Mutating a nanobody against an Enterobacteriaceae membrane protein

Our target is a membrane protein from Enterobacteriaceae, or possibly one domain of it: MVTIVRASDIGKPCSPFMSYASGAVLAEQRGDFQKAAEVWSKALVFAHNAVNRQWAGSRIEFCSNAVHRGWGVPDESETV

Our starting nanobody, numbered sequentially like the target rather than by an antibody scheme, is: QVQLQESGGGLVQPGGSLRLSCAASGSLSGISINGWYRQAPGKQRELVAAIISGGVTAYADSVKGRFTISRDNAKNTVYLQMNSLKPEDTAVYYCTALPFGSNVEYWGQGTQVTVSS

Predicted structure:
């Protein structure tokens, strides 16, 4: 019996964590940092290990700072 | 080397409110993520709320809009305000602290919340 936590396990399709993480990455790539932060927050809830929790947490912080700094695509409300 | 102690659990009627507290033995400034998990009998443990070092919060869909996590760094305490409680919220609630850059997550001993008529 071997328990392996590797990058390939993180990248597996079908896990709820990776599904949300992939969607959050796509939102980041299009500059929608508010949406990205929201989706990373959903990913965090499904993280099974500390590595995934740290990753999601750091992206939440990055995306939230990006919104605060006015980076990316503005939405209908003012960027704060 | 952070010890966590939960308090504030108890018996409450459906629709009621409780506020859980999680006192940390040390400074929360080195913690990247504080969390609240719950485990009901026969169920897997689930994260219900988290607060990131920068103050951003995350919630499970089952509690969003009803639960609020907050942190008071001056008191080294993390809170979970639970409103509009339902019988399915009955569980042991654990607070957690994940230090920045660490693979070791600290856990409290848990506090029972029971929502029943």

Every structure and outcome here is computed by a model, and none is measured.

We begin with the starting nanobody as the reference, the best design so far. The first trial is p.Tyr59His, at a CDR2 tyrosine that only grazes target Val45. The calculation is indifferent, and the reference stands. Histidine makes the same faint contact, so presumably little is at stake in this swap.

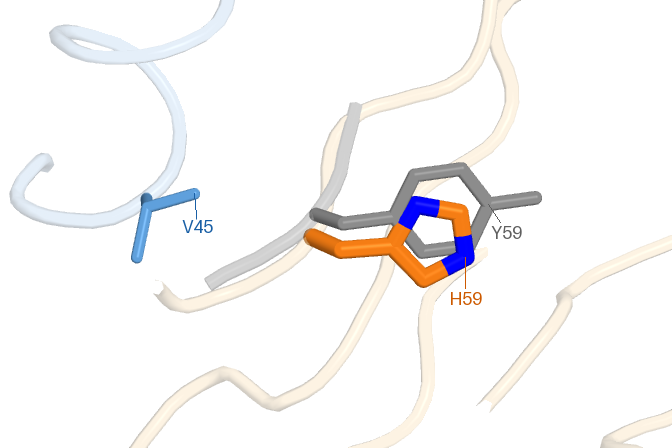
Binder p.Tyr59His is shown near target Val45, with the old side chain gray, the new one orange and the target blue. In every panel, a dashed line is a polar contact in that particular model; the text follows the consensus of the predictions, so the two can differ.

Next comes p.Ser32Ala + p.Tyr59Ala + p.Phe100Tyr + p.Gly101Thr. Binder Ser32, in CDR1, hydrogen-bonds to target Gln54, which the CDR3 residues Phe100 and Gly101 brush, while Tyr59 grazes target Val45. The calculation strongly disfavors the set. The model cannot place this variant reliably, so although alanine cannot make serine's side-chain hydrogen bond, we cannot blame any one mutation.

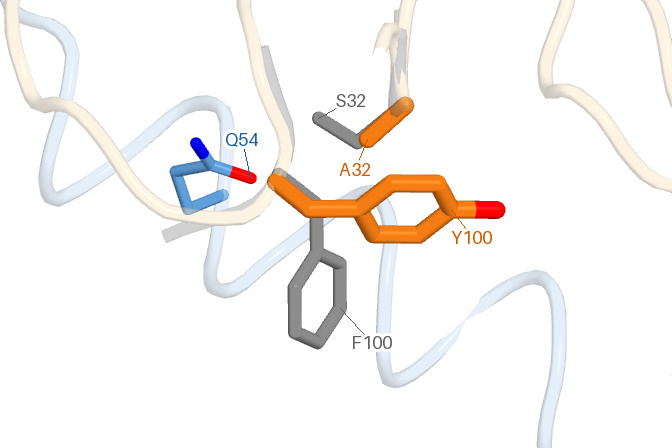
Binder p.Ser32Ala and p.Phe100Tyr are overlaid on the earlier pose beside target Gln54.

Now take p.Ile52Leu + p.Ser53Val + p.Phe100Tyr + p.Ser102Asn. In CDR2, Ile52 rests against target Gly57 and Ile60, and Ser53 skims target Glu61. In CDR3, Phe100 brushes target Gln54 and Ser102 makes a backbone hydrogen bond to it. This trial is disfavored. The contacts do not explain why: the old ones persist, binder Tyr100 gains a hydrogen bond to target Glu61, and packing is added elsewhere.

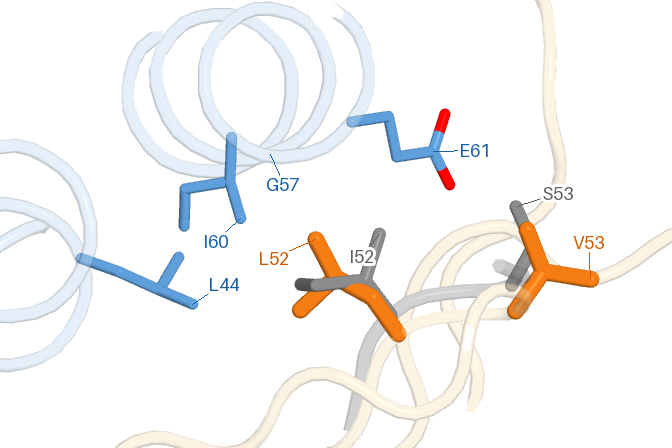
Binder p.Ile52Leu and p.Ser53Val appear with target Leu44, Gly57, Ile60 and Glu61.

In p.Ala50Met + p.Ala58Gln + p.Pro99Tyr + p.Glu105Arg, the CDR2 alanines start out grazing target Leu44 and resting on target Ser41, respectively. In CDR3, Pro99 has a backbone hydrogen bond to target Gln54, and Glu105 a salt bridge to target Arg53. The combination is heavily disfavored, with no trustworthy complex. An arginine facing another arginine could turn attraction into repulsion, but that mutation is not isolated.

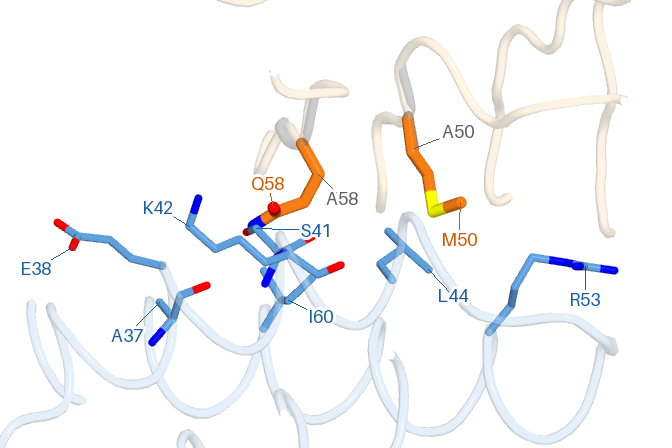
Binder p.Ala50Met and p.Ala58Gln are overlaid on the earlier pose near target Ser41, Lys42 and Leu44.

Consider p.Ala50Asn + p.Gly54Ser + p.Leu98Val + p.Phe100Leu. Binder Leu98, in CDR3, lies against target Ala50 and Gln54, while binder Ala50, Gly54 and Phe100 skim target Leu44, Glu61 and Gln54, respectively. The calculation strongly disfavors this variant. Its placement is too uncertain for contacts to tell us why.

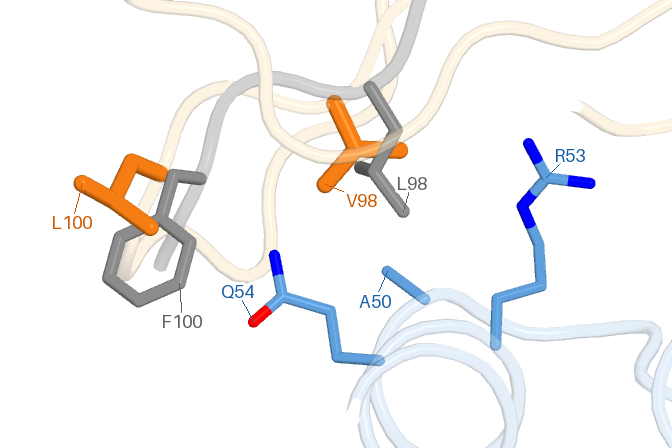
Binder p.Leu98Val and p.Phe100Leu appear with target Ala50, Arg53 and Gln54.

With p.Ala58Gly, we remove the methyl group from the alanine resting on target Ser41. The mutation is disfavored. Glycine only skims target Ser41 and Val45, and although binder Ala50 settles against target Leu44, that apparently does not make up for the lost contact or the more flexible backbone.

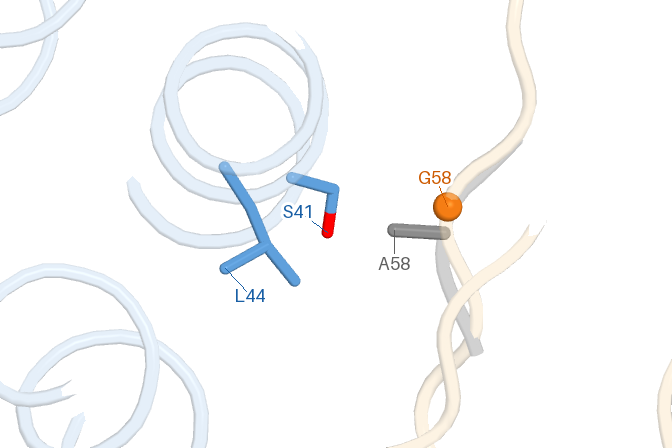
Binder p.Ala58Gly is shown with target Ser41 and Leu44.

The next trial is p.Ala50Val + p.Val56Leu + p.Leu98Tyr + p.Ser102Asp. In CDR2, Ala50 grazes target Leu44 and Val56 leans on target Ile60. In CDR3, Leu98 covers target Ala50 and Gln54, and Ser102 has a backbone hydrogen bond to that glutamine. The set is sharply disfavored, and no dependable arrangement emerges. Crowding by larger side chains is possible, but we cannot separate their effects.

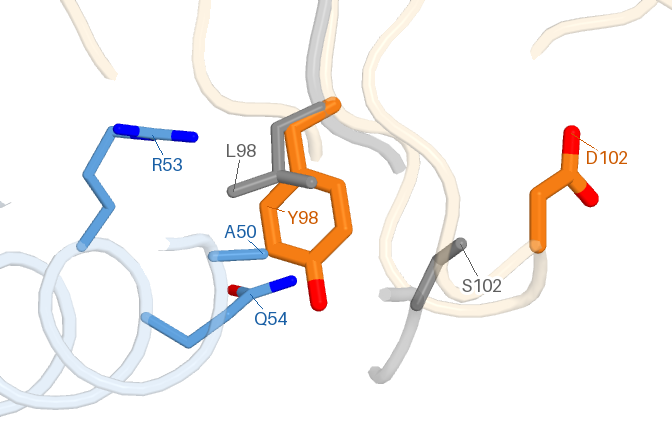
Binder p.Leu98Tyr and p.Ser102Asp are overlaid on the earlier pose with target Ala50, Arg53 and Gln54.

In CDR1, p.Ser32Leu replaces the serine that hydrogen-bonds to target Gln54. The calculation favors it, and it becomes the reference. Leucine lies along the target helix across Gln54, Gly57 and Ser58. Binder Ile33 gains contact with target Gly57 and binder Phe100 with target Glu61, while binder Leu98 trades target Ala50 for Arg53. A glycine leaves a hollow on a helix, and covering it with a nonpolar side chain is plausibly worth more than the hydrogen bond.

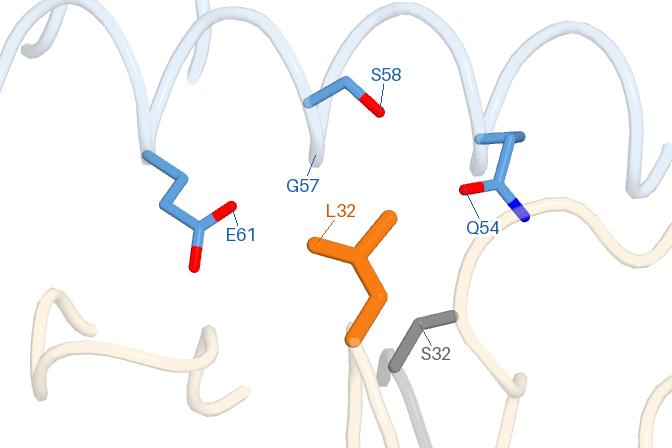
Binder p.Ser32Leu appears with target Gln54, Gly57, Ser58 and Glu61.

From there we try p.Leu32Pro + p.Ile33Lys + p.Tyr59Arg + p.Glu105Gln. Binder Leu32 covers that hollow, Ile33 sits against target Arg53 and Gly57, Tyr59 grazes target Val45, and Glu105 forms the salt bridge with target Arg53. The result is strongly disfavored, without a reliable complex. Lost CDR1 packing, the lost bridge and positive charge near the target's arginine could all contribute.

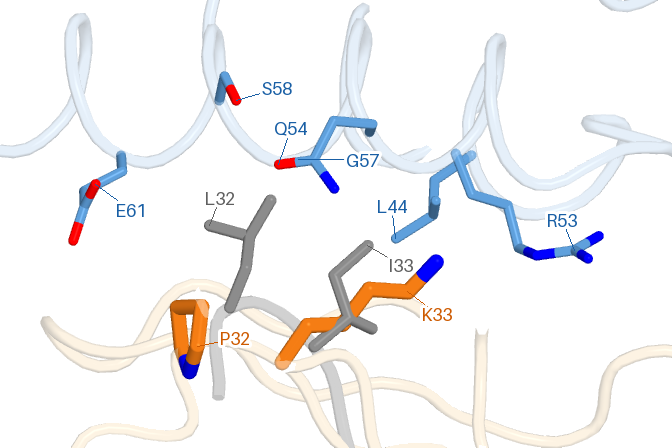
Binder p.Leu32Pro and p.Ile33Lys are overlaid on the earlier pose near target Arg53, Gln54 and Gly57.

On its own, p.Leu32Lys changes the leucine covering target Gln54, Gly57 and Ser58. The calculation disfavors it by a wide margin. Lysine still reaches this patch and hydrogen-bonds to target Gln54 and Ser58. However, binder Ile33 loses target Gly57, binder Phe100 loses target Glu61, and binder Gly101 loses a backbone hydrogen bond to target Gln54. The new polar contacts seem a poor exchange for the surrounding fit.

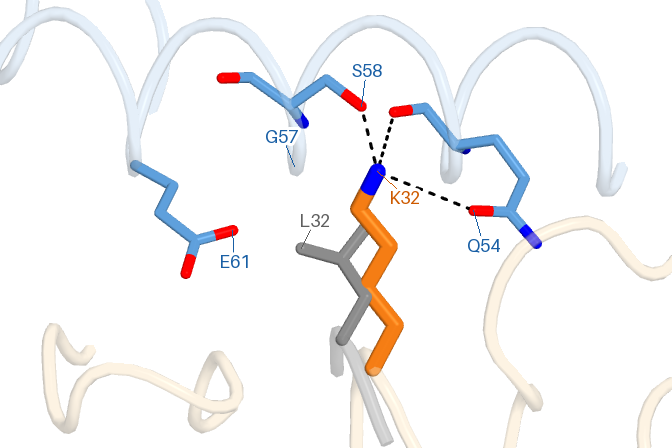
Binder p.Leu32Lys is shown with target Gln54, Gly57, Ser58 and Glu61.

Over in CDR3, p.Gly101Arg alters the glycine making that backbone bond to target Gln54. This mutation is favored and joins Leu32 in the reference. Arginine keeps the same bond and shows no new contact, so the contacts leave the gain unexplained.

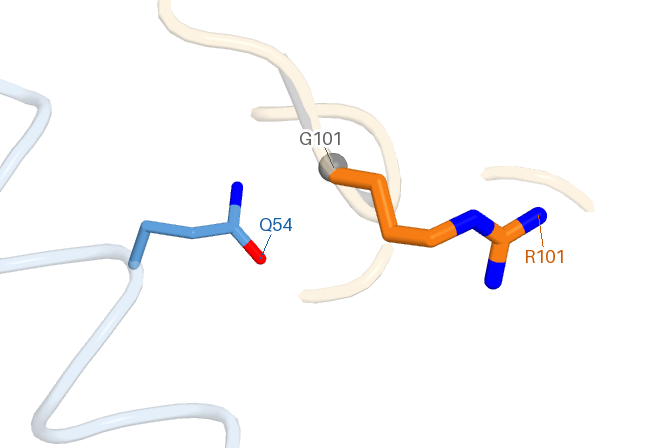
Binder p.Gly101Arg appears beside target Gln54.

Now comes p.Ile52Arg, at a CDR2 isoleucine that currently nestles against target Leu44, Ile60 and Glu61. It is heavily disfavored by the calculation, which finds no convincing placement. We might expect arginine to pair with the glutamate, but it is probably too long for this partly nonpolar spot.

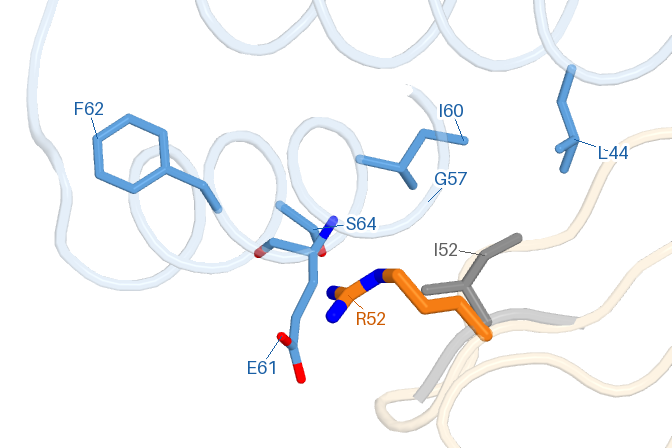
Binder p.Ile52Arg is overlaid on the earlier pose near target Leu44, Ile60 and Glu61.

We return to p.Ala58Gly, now alongside Leu32 and Arg101, with the alanine still resting on target Ser41. This time it is strongly disfavored. Glycine again only brushes target Ser41 and Val45. A loss in both backgrounds suggests that the methyl group matters, through packing or by steadying the backbone.

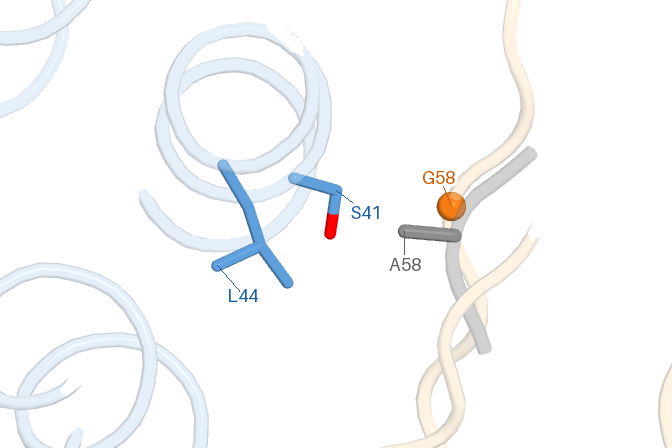
Binder p.Ala58Gly appears with target Ser41 and Leu44.

Staying in CDR2, we take p.Ile52Thr + p.Ser53Ala + p.Gly54Arg + p.Tyr59Asp. Binder Ile52 touches target Leu44, Ile60 and Glu61, Ser53 now hydrogen-bonds to that glutamate, Gly54 has no steady partner, and Tyr59 grazes target Val45. The calculation favors the set, and all four enter the reference.

Binder Thr52 stays against target Ile60 and hydrogen-bonds to target Glu61, which Ala53 only skims. Binder Arg54 stretches along target Glu61, Ser64 and Asn65, with a backbone hydrogen bond to the glutamate and a hydrogen bond to the serine. Contact with target Leu44 passes from binder Leu47 to Ile33. The wider footprint and threonine's mixed polar and nonpolar character may both help, but no mutation can take sole credit.

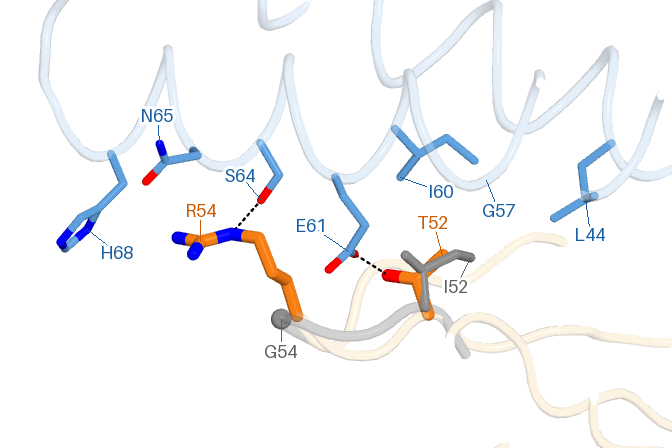
Binder p.Ile52Thr and p.Gly54Arg are shown with target Ile60, Glu61, Ser64 and Asn65.

Next, p.Leu32Gln replaces the leucine that now covers target Gln54, Gly57 and Glu61. It is sharply disfavored. Glutamine rests against target Gln54 and hydrogen-bonds to its backbone and to target Ser58. Despite some gains elsewhere, binder Ile33 loses target Leu44 and Gly57, and binder Thr52 loses target Ile60. As with lysine, hydrogen bonds here apparently cannot replace leucine's nonpolar fit.

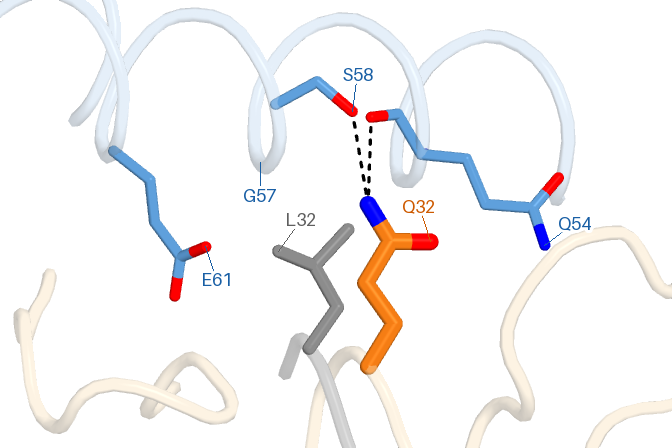
Binder p.Leu32Gln appears with target Gln54, Gly57, Ser58 and Glu61.

One residue along, p.Ile33Asp changes the isoleucine seated against target Leu44, Arg53 and Gly57. The calculation strongly disfavors it. The nanobody shifts, with Asp33 meeting target Phe46 and hydrogen-bonding to target His48, while binder Leu32 loses target Glu61. The original seat probably needs nonpolar bulk, even with an arginine nearby.

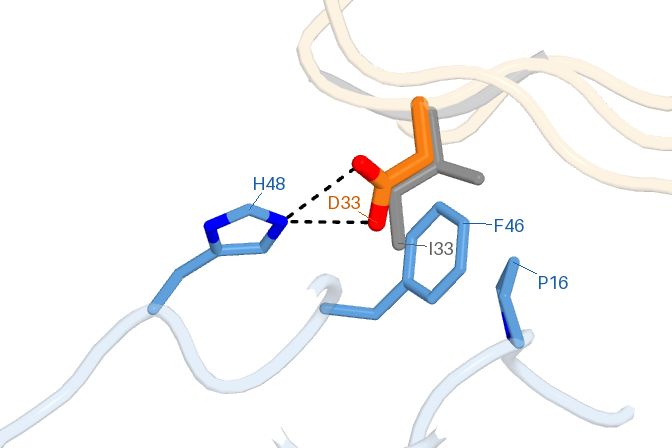
Binder p.Ile33Asp is shown with target Pro16, Phe46 and His48, the old binder overlaid on the new pose.

In CDR3, p.Asn103Tyr replaces an asparagine that just reaches target Ala50. The calculation has no clear preference, so the reference stays. Tyrosine spreads over target Ala50, Val51 and Gln54, and the contacts do not tell us why this extra coverage brings no gain.

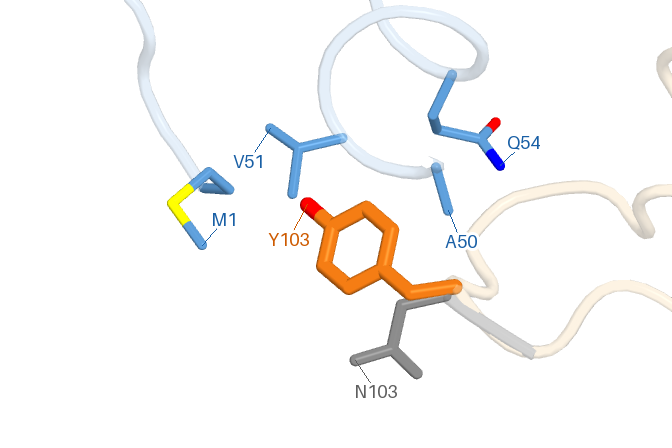
Binder p.Asn103Tyr appears with target Ala50, Val51 and Gln54.

The best design therefore carries p.Ser32Leu + p.Ile52Thr + p.Ser53Ala + p.Gly54Arg + p.Tyr59Asp + p.Gly101Arg. It is strongly favored over the start, with a confidently predicted interface, and its sequence is: QVQLQESGGGLVQPGGSLRLSCAASGSLSGILINGWYRQAPGKQRELVAAITARGVTADADSVKGRFTISRDNAKNTVYLQMNSLKPEDTAVYYCTALPFRSNVEYWGQGTQVTVSS

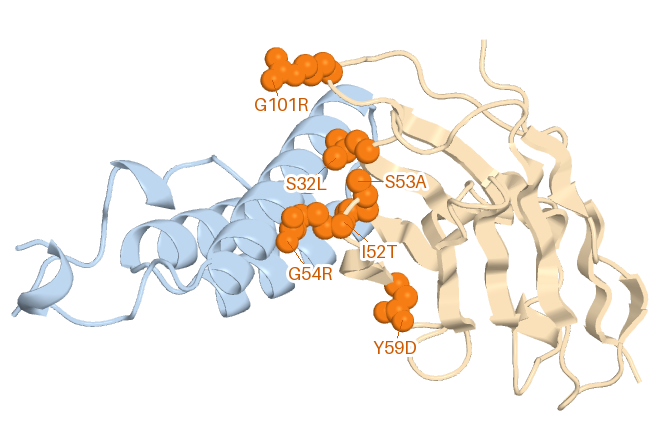
The final complex shows the target in pale blue and the binder in pale orange, with side chains that differ from the start as orange spheres.

So what does this target want? The predictions favor nonpolar side chains in CDR1, Leu32 and Ile33, over the helical surface around target Gly57. In CDR2 they favor alanine at 58 against target Ser41 and, as part of a group, a compact Thr52 with a long Arg54 reaching along target Glu61 to Asn65. They also prefer arginine to glycine at binder 101.

Other contacts persist without being tested alone. Binder Pro99 and Ser102 join Arg101 in backbone hydrogen bonds to target Gln54. Binder Tyr37, Leu98 and Glu105 offer target Arg53 a hydrogen bond, packing and a salt bridge, and binder Leu47 and Val56 cover target Val45 and Ile60.

The predictions argue against lysine or glutamine at binder 32, aspartate at 33, arginine at 52 and glycine at 58. On this surface they favor preserving close packing over trading it for a hydrogen bond or a possible charge pair.